Side-chain choices in a minibinder against a Rieske domain protein

The target was a Rieske domain-containing protein from Actinomycetes, possibly a single domain of a larger chain. Its binding site combined strands and loops bearing hydrophobic side chains, histidines and arginines.

Target sequence: MSEDEQQKPVRVREVSEDVIAVELPGGTVLTDAVCPHRKGRLRFGYVDADRMRITCPLHHSTFSLENGRRLAGPVCDALRIHEQGTPG

Starting minibinder, 74 residues: SLAARIIRVLERLIALSSGSAREKAKVIKRAVQQASEKGQRELFRELKKNRGELFKTFGKFPKEFEELMRLLAQ

A model of the two together, with the target as the first chain:
Amino acid sequence: MSEDEQQKPVRVREVSEDVIAVELPGGTVLTDAVCPHRKGRLRFGYVDADRMRITCPLHHSTFSLENGRRLAGPVCDALRIHEQGTPG
Amino acid sequence: SLAARIIRVLERLIALSSGSAREKAKVIKRAVQQASEKGQRELFRELKKNRGELFKTFGKFPKEFEELMRLLAQ
């Protein structure tokens, strides 16, 4: 077994103008497509699957994919989570 | 490749900057590394569209900023 567990089968896709799907090894999380801070589009966000976080590349606002809480970056409202996926 | 050149400039910006500018450069670099080739082109277009925000962050490093913008325009 290799110690290189850098597998990142992470994908972000837009399901509508208002909602993205963040596809993770453990399941899919549906969130608002637009960052609460300044309307950046989270489809371009960096996803840290191990920590369950998404970060907007324009202003580095970071949100929990578990509950939408702002974890870093400029002060703003929480990211709305529409549905947490269990696998499947 | 274009992505590799953009990542190299971002690494220069990370080395030169501090605080929020450094964190923004790191996030952009990570987003480029995570994206597919198609996703990278879409990301570069979005970054180019937001030149003003990039200038606010990186304009103190004019050589690196102009090189970044040149590469994003490819």

Helix 2 of the binder lay against target Tyr46, Val47, Thr55, Pro57, His59 and His60, while helix 3 met target Arg43, Phe44, Leu58 and His59. All structures and outcomes here were computed, and none was checked by experiment. Each step made one substitution in the binder and was compared with the baseline, the best design up to that point.

1. Glutamate in place of Asn50 reduced predicted binding. The asparagine, on helix 3, had rested against target Leu58, and the variant could not be placed reliably on the target. A charge beside that leucine may have been costly in this version of the interface. Asn50 stayed.

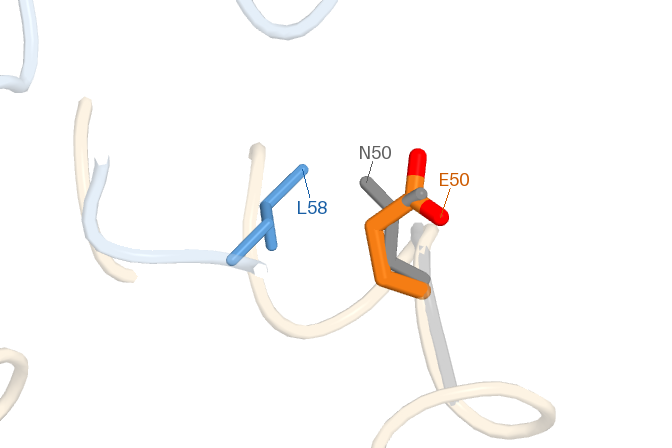
Glutamate (orange) in place of Asn50 (gray), overlaid on the baseline pose near target Leu58 (blue). The close-ups each come from a single predicted structure, whose polar contacts are dashed; the text goes by what most predictions agree on, which may be fewer bonds.

2. With glutamate in place of Leu47, the design was predicted to bind far worse. This helix 3 leucine only grazed target Leu58, yet without it no dependable complex emerged. So slight a contact did not explain the loss; perhaps the leucine, which was kept, supported the binder's own fold.

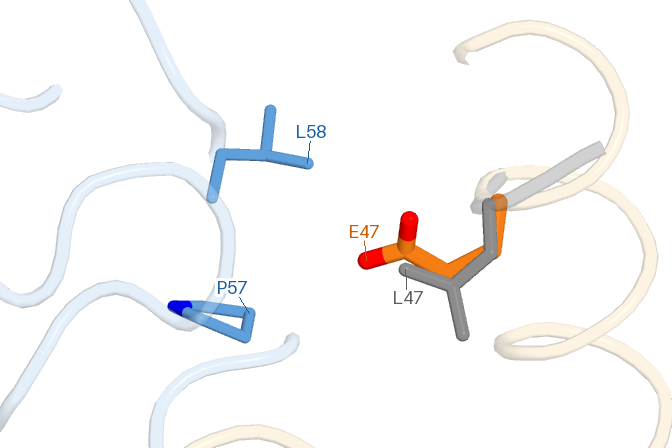
Glutamate in place of Leu47, overlaid on the baseline pose near target Pro57 and Leu58.

3. Leucine in place of Gln34 came out far behind in the prediction and was dropped. From helix 2, the glutamine had leaned on target Tyr46 and hydrogen-bonded to the backbone of target Val47. A leucine side chain cannot make that bond, which may be why the binding arrangement became uncertain.

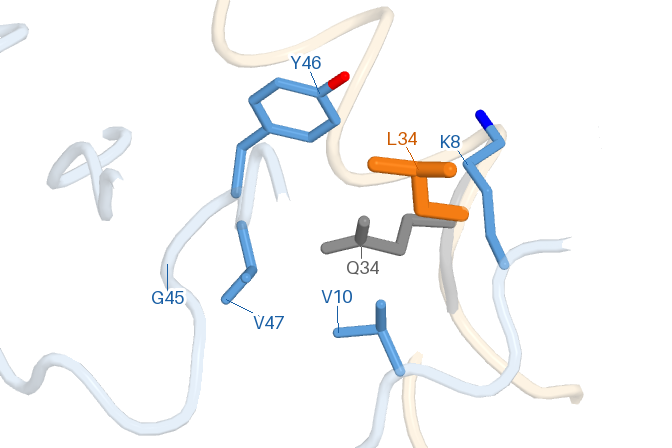
Leucine in place of Gln34, overlaid on the baseline pose near target Val10, Tyr46 and Val47.

4. Glutamine in place of Glu42 was predicted to bind worse. The helix 3 glutamate had formed a salt bridge with target Arg43 and touched target Phe44, whereas the variant had no clear placement. Glutamine has a similar size but is neutral, so the lost charge was the likely cause. Glu42 remained.

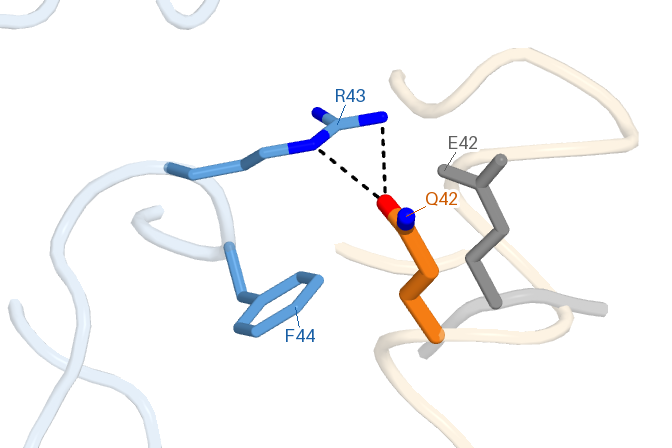
Glutamine in place of Glu42, beside target Arg43 and Phe44.

5. Isoleucine in place of Val27 left predicted binding essentially unchanged. Both side chains reached from helix 2 to target Thr55 and Pro57. The extra carbon apparently fitted without adding anything useful, and the baseline kept valine.

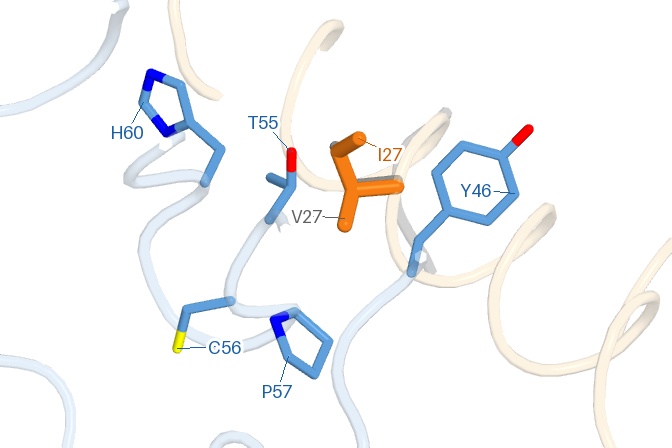
Isoleucine in place of Val27, near target Thr55, Pro57 and His60.

6. Threonine in place of Lys24 improved predicted binding. The lysine, on helix 2, had lain against target His59 and His60; threonine only brushed the stretch from Pro57 to His60. Elsewhere, binder Val27 gained contact with target His60, binder Glu46 reached target Arg41, and binder Glu53 formed a salt bridge with target Arg38. Removing a long, positive side chain may have let both helices settle more favorably. Thr24 entered the baseline.

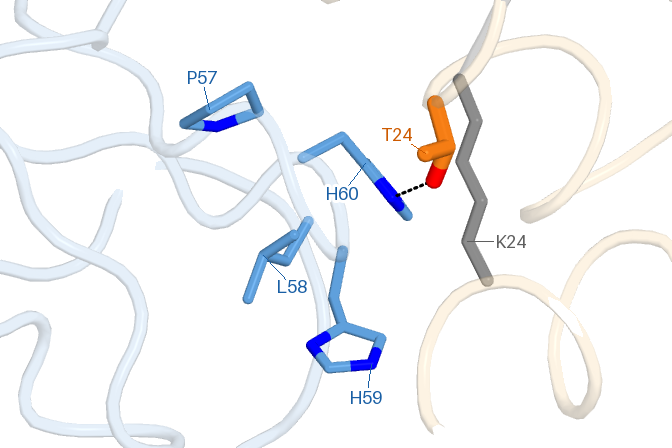
Threonine in place of Lys24, near target Pro57, Leu58, His59 and His60.

7. Phenylalanine in place of Arg30 came out behind in the prediction. Either residue at this helix 2 position contacted target Tyr46, and binder Gln34 even gained a contact with target Val10. The contacts therefore did not account for the result. Arg30 was retained.

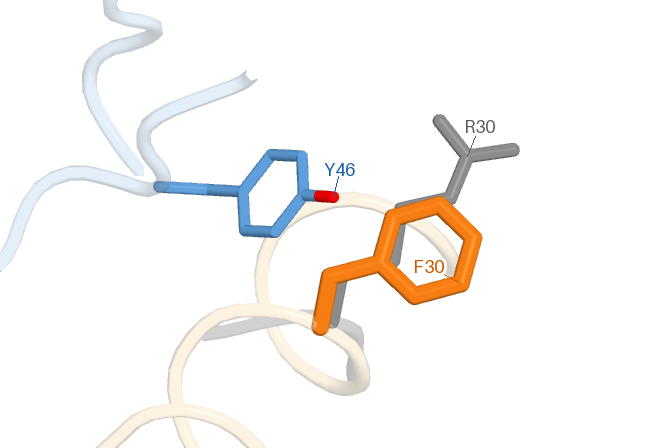
Phenylalanine in place of Arg30, beside target Tyr46.

8. Arginine in place of Leu47 greatly reduced predicted binding and was discarded. The leucine's light touch on target Leu58 gave way to an unresolved complex. Both charges had now fared badly here, suggesting a need for a hydrophobic side chain.

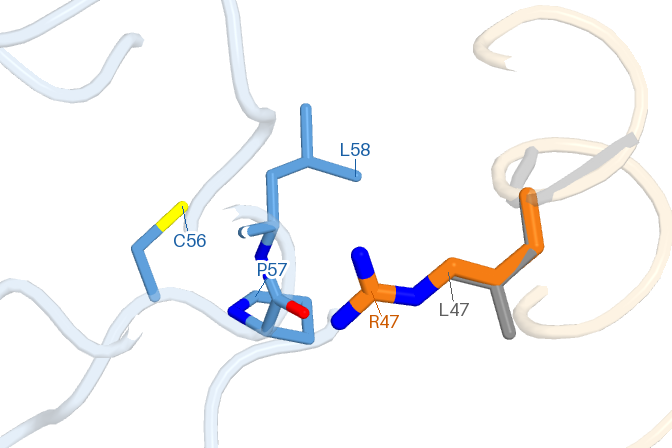
Arginine in place of Leu47, overlaid on the baseline pose near target Cys56, Pro57 and Leu58.

9. With isoleucine in place of Glu53, predicted binding was sharply reduced. This helix 3 glutamate had paired with target Arg38 and both touched and hydrogen-bonded to target His59. Isoleucine can supply neither polar interaction, a plausible reason why the variant found no convincing position. Glu53 stayed.

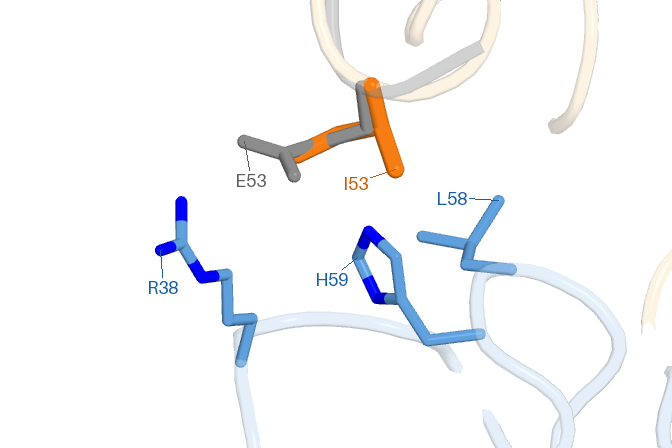
Isoleucine in place of Glu53, overlaid on the baseline pose near target Arg38, Leu58 and His59.

10. Tyrosine in place of Glu46 was predicted to bind far better. The glutamate, on helix 3, had contacted target Arg41 and Phe44. Tyrosine preserved those contacts, reached target Leu58 and hydrogen-bonded to the backbone of target Arg41, while binder Gln34 picked up target Val10. A broad ring tipped with a hydroxyl probably suited this mix of hydrophobic surface and accessible backbone. Binder Tyr46, distinct from the target's own Tyr46, was carried forward.

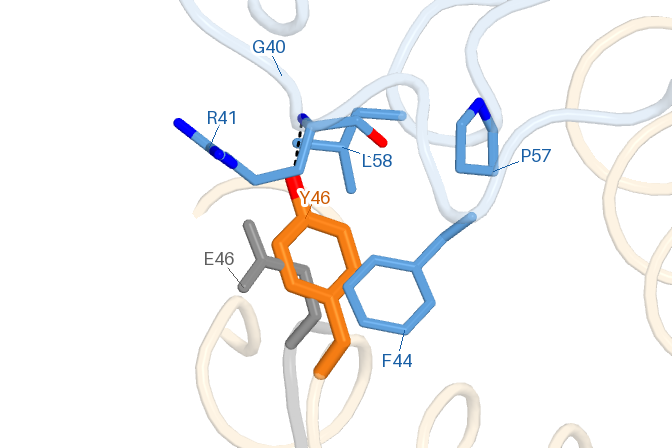
Tyrosine in place of Glu46, among target Arg41, Phe44 and Leu58.

11. Valine in place of Gln34 put the design far behind in the prediction. Glutamine had touched target Val10, Tyr46 and Val47 and bonded to the Val47 backbone; with valine, the docking was unreliable. As in step 3, losing the hydrogen bond was a likely cause. The baseline stood.

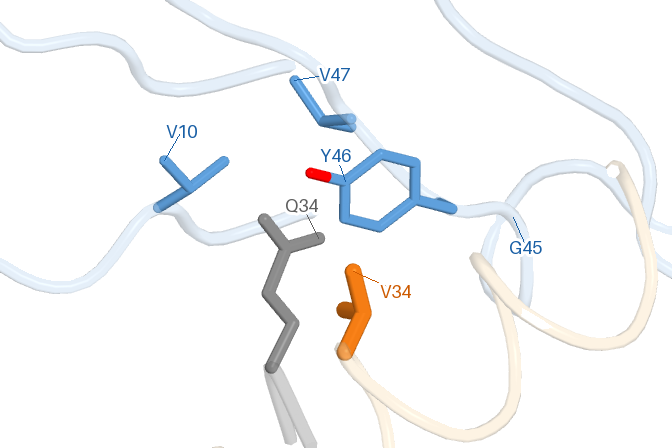
Valine in place of Gln34, overlaid on the baseline pose near target Val10, Tyr46 and Val47.

12. The variant with arginine in place of Ile28 was predicted to bind much worse and was set aside. Isoleucine on helix 2 had sat against target Pro57, and no trustworthy arrangement was found with arginine. A long, charged side chain presumably matched the nonpolar proline ring poorly.

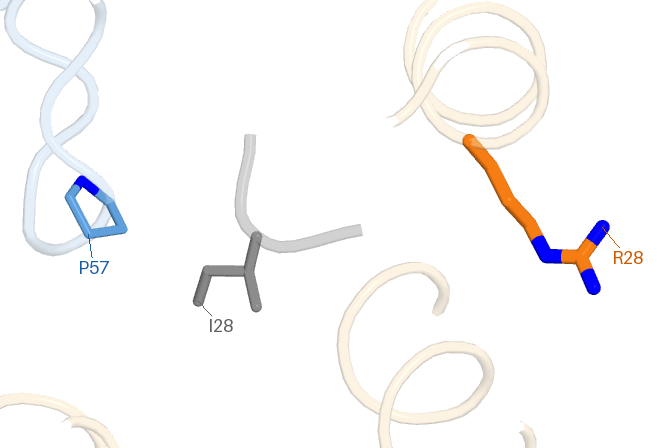
Arginine in place of Ile28, overlaid on the baseline pose near target Pro57.

13. Valine in place of binder Tyr46 reduced predicted binding by a wide margin. The tyrosine had spanned target Arg41, Phe44 and Leu58, while the variant's position was left in doubt. Valine was probably too short to cover that surface and had no hydroxyl for the backbone bond. Tyrosine remained.

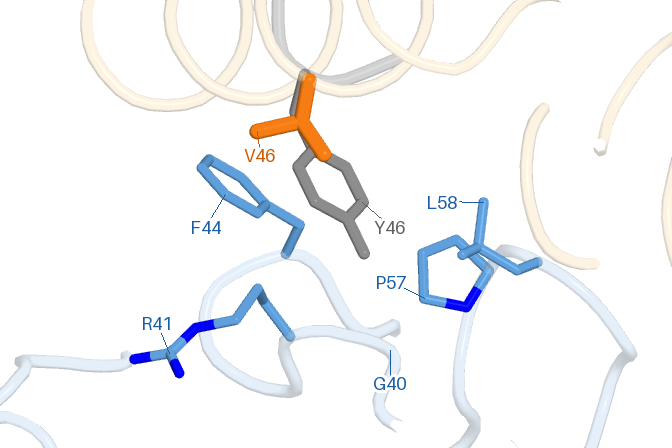
Valine in place of binder Tyr46, overlaid on the baseline pose near target Arg41, Phe44 and Leu58.

14. Glutamate in place of Lys56 came out ahead in the prediction. The helix 3 lysine had held a positive charge close to target Arg38, and glutamate made a salt bridge there instead. Turning repulsion into attraction apparently outweighed a lost contact between binder Val27 and target Pro57. Glu56 joined the baseline.

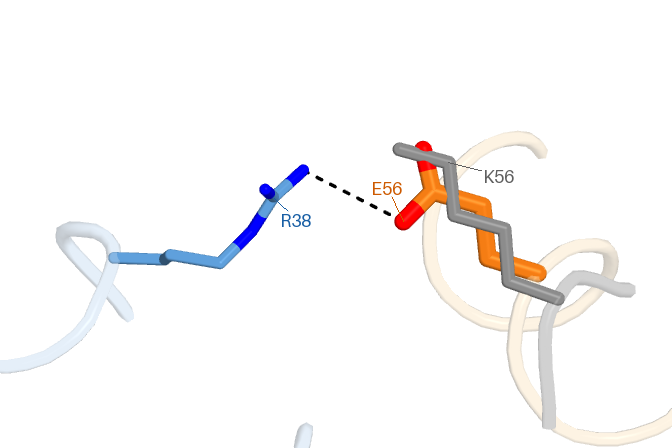
Glutamate in place of Lys56, beside target Arg38.

15. Isoleucine in place of Thr57 was predicted to bind worse. Threonine, on helix 3, had only skimmed target Leu58 and His59, whereas isoleucine made fuller contact with His59. That added packing left the decline unexplained, and Thr57 was kept.

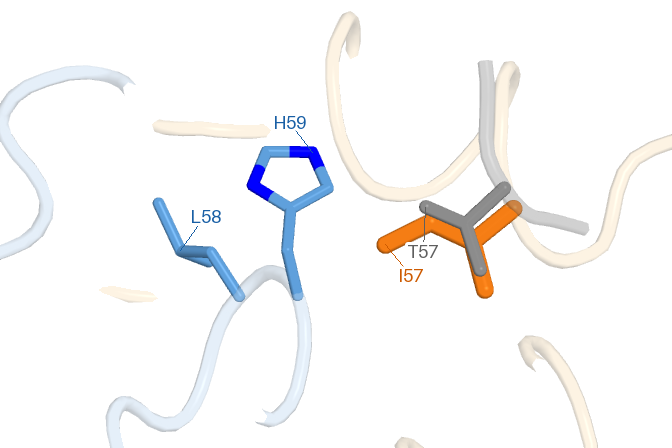
Isoleucine in place of Thr57, near target Leu58 and His59.

16. Glutamate in place of binder Tyr46, a return to the starting residue, reduced predicted binding. It still met target Arg41 and Phe44 but lost Leu58 and the backbone hydrogen bond. Binder Val27 regained target Pro57, and binder Glu53 formed a salt bridge with target Lys39, but these gains seemingly could not compensate. The baseline kept tyrosine.

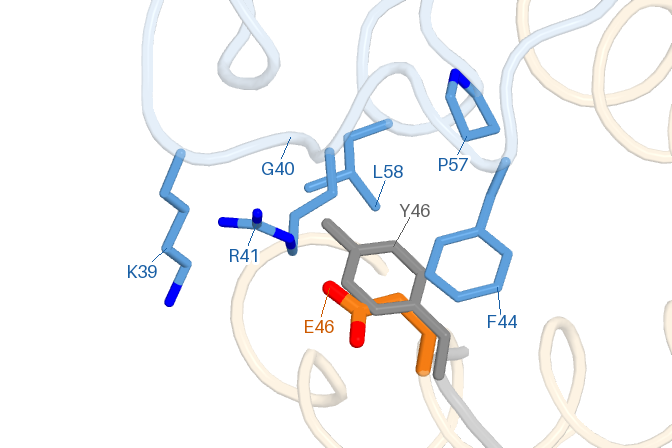
Glutamate in place of binder Tyr46, near target Lys39, Arg41, Phe44 and Leu58.

17. With glutamate in place of Asn50, predicted binding was improved, and Glu50 was adopted. Both residues rested on target Leu58, so the contacts offered no explanation. The same substitution had fallen behind in step 1, before the binder carried Thr24, Tyr46 and Glu56. Its effect thus appeared to depend on that background, though no step isolated which residue mattered.

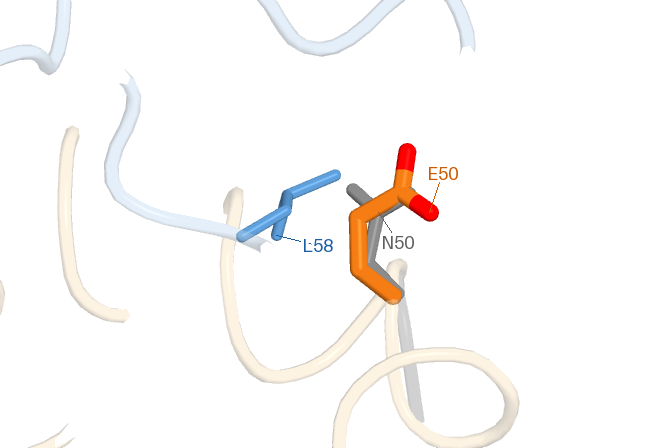
Glutamate in place of Asn50, beside target Leu58.

18. Threonine in place of Val27 came out about level in the prediction. Valine had touched target Thr55 and His60, while threonine met only Thr55. Together with step 5, this suggested tolerance for different beta-branched side chains. Val27 stayed.

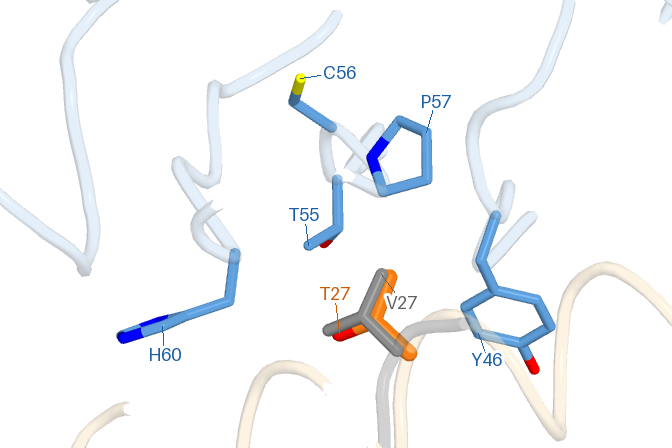
Threonine in place of Val27, near target Thr55, Pro57 and His60.

The best design overall came from step 17. It carried threonine in place of Lys24, tyrosine in place of Glu46, and glutamate in place of both Asn50 and Lys56. It was predicted to bind far better than the start, with a confidently modelled interface.

Final sequence: SLAARIIRVLERLIALSSGSARETAKVIKRAVQQASEKGQRELFRYLKKERGELFETFGKFPKEFEELMRLLAQ

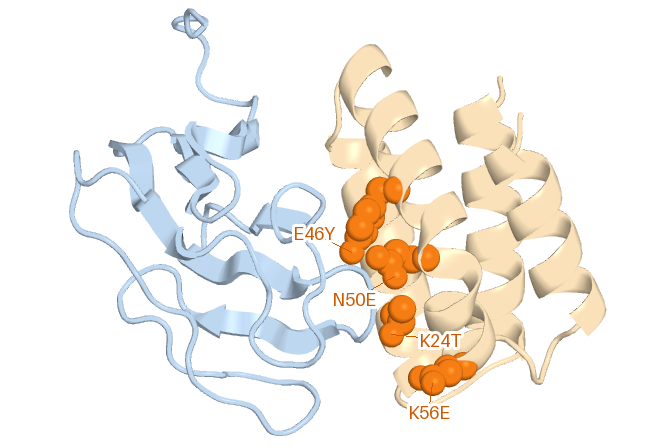
The whole final complex, with the target pale blue, the binder pale orange and side chains that differ from the start as orange spheres.

On binder helix 2, the predictions favored Gln34 for its hydrogen bond to the target Val47 backbone, hydrophobic Ile28 against target Pro57, and arginine over phenylalanine at position 30, beside target Tyr46. Small, neutral threonine was preferred to lysine at position 24, while position 27 accepted valine, isoleucine or threonine.

On binder helix 3, they favored tyrosine at position 46, covering target Phe44 and Leu58 and bonding to the target Arg41 backbone. Acidic residues suited the target's arginines, with binder Glu42 facing Arg43 and binder Glu53 and Glu56 facing Arg38. Glutamate at binder position 50 helped only in the later background. The largest predicted losses marked what to avoid in the binder: charge in place of Ile28 or Leu47, aliphatic residues in place of Gln34 or Glu53, and a short, nonpolar side chain at position 46.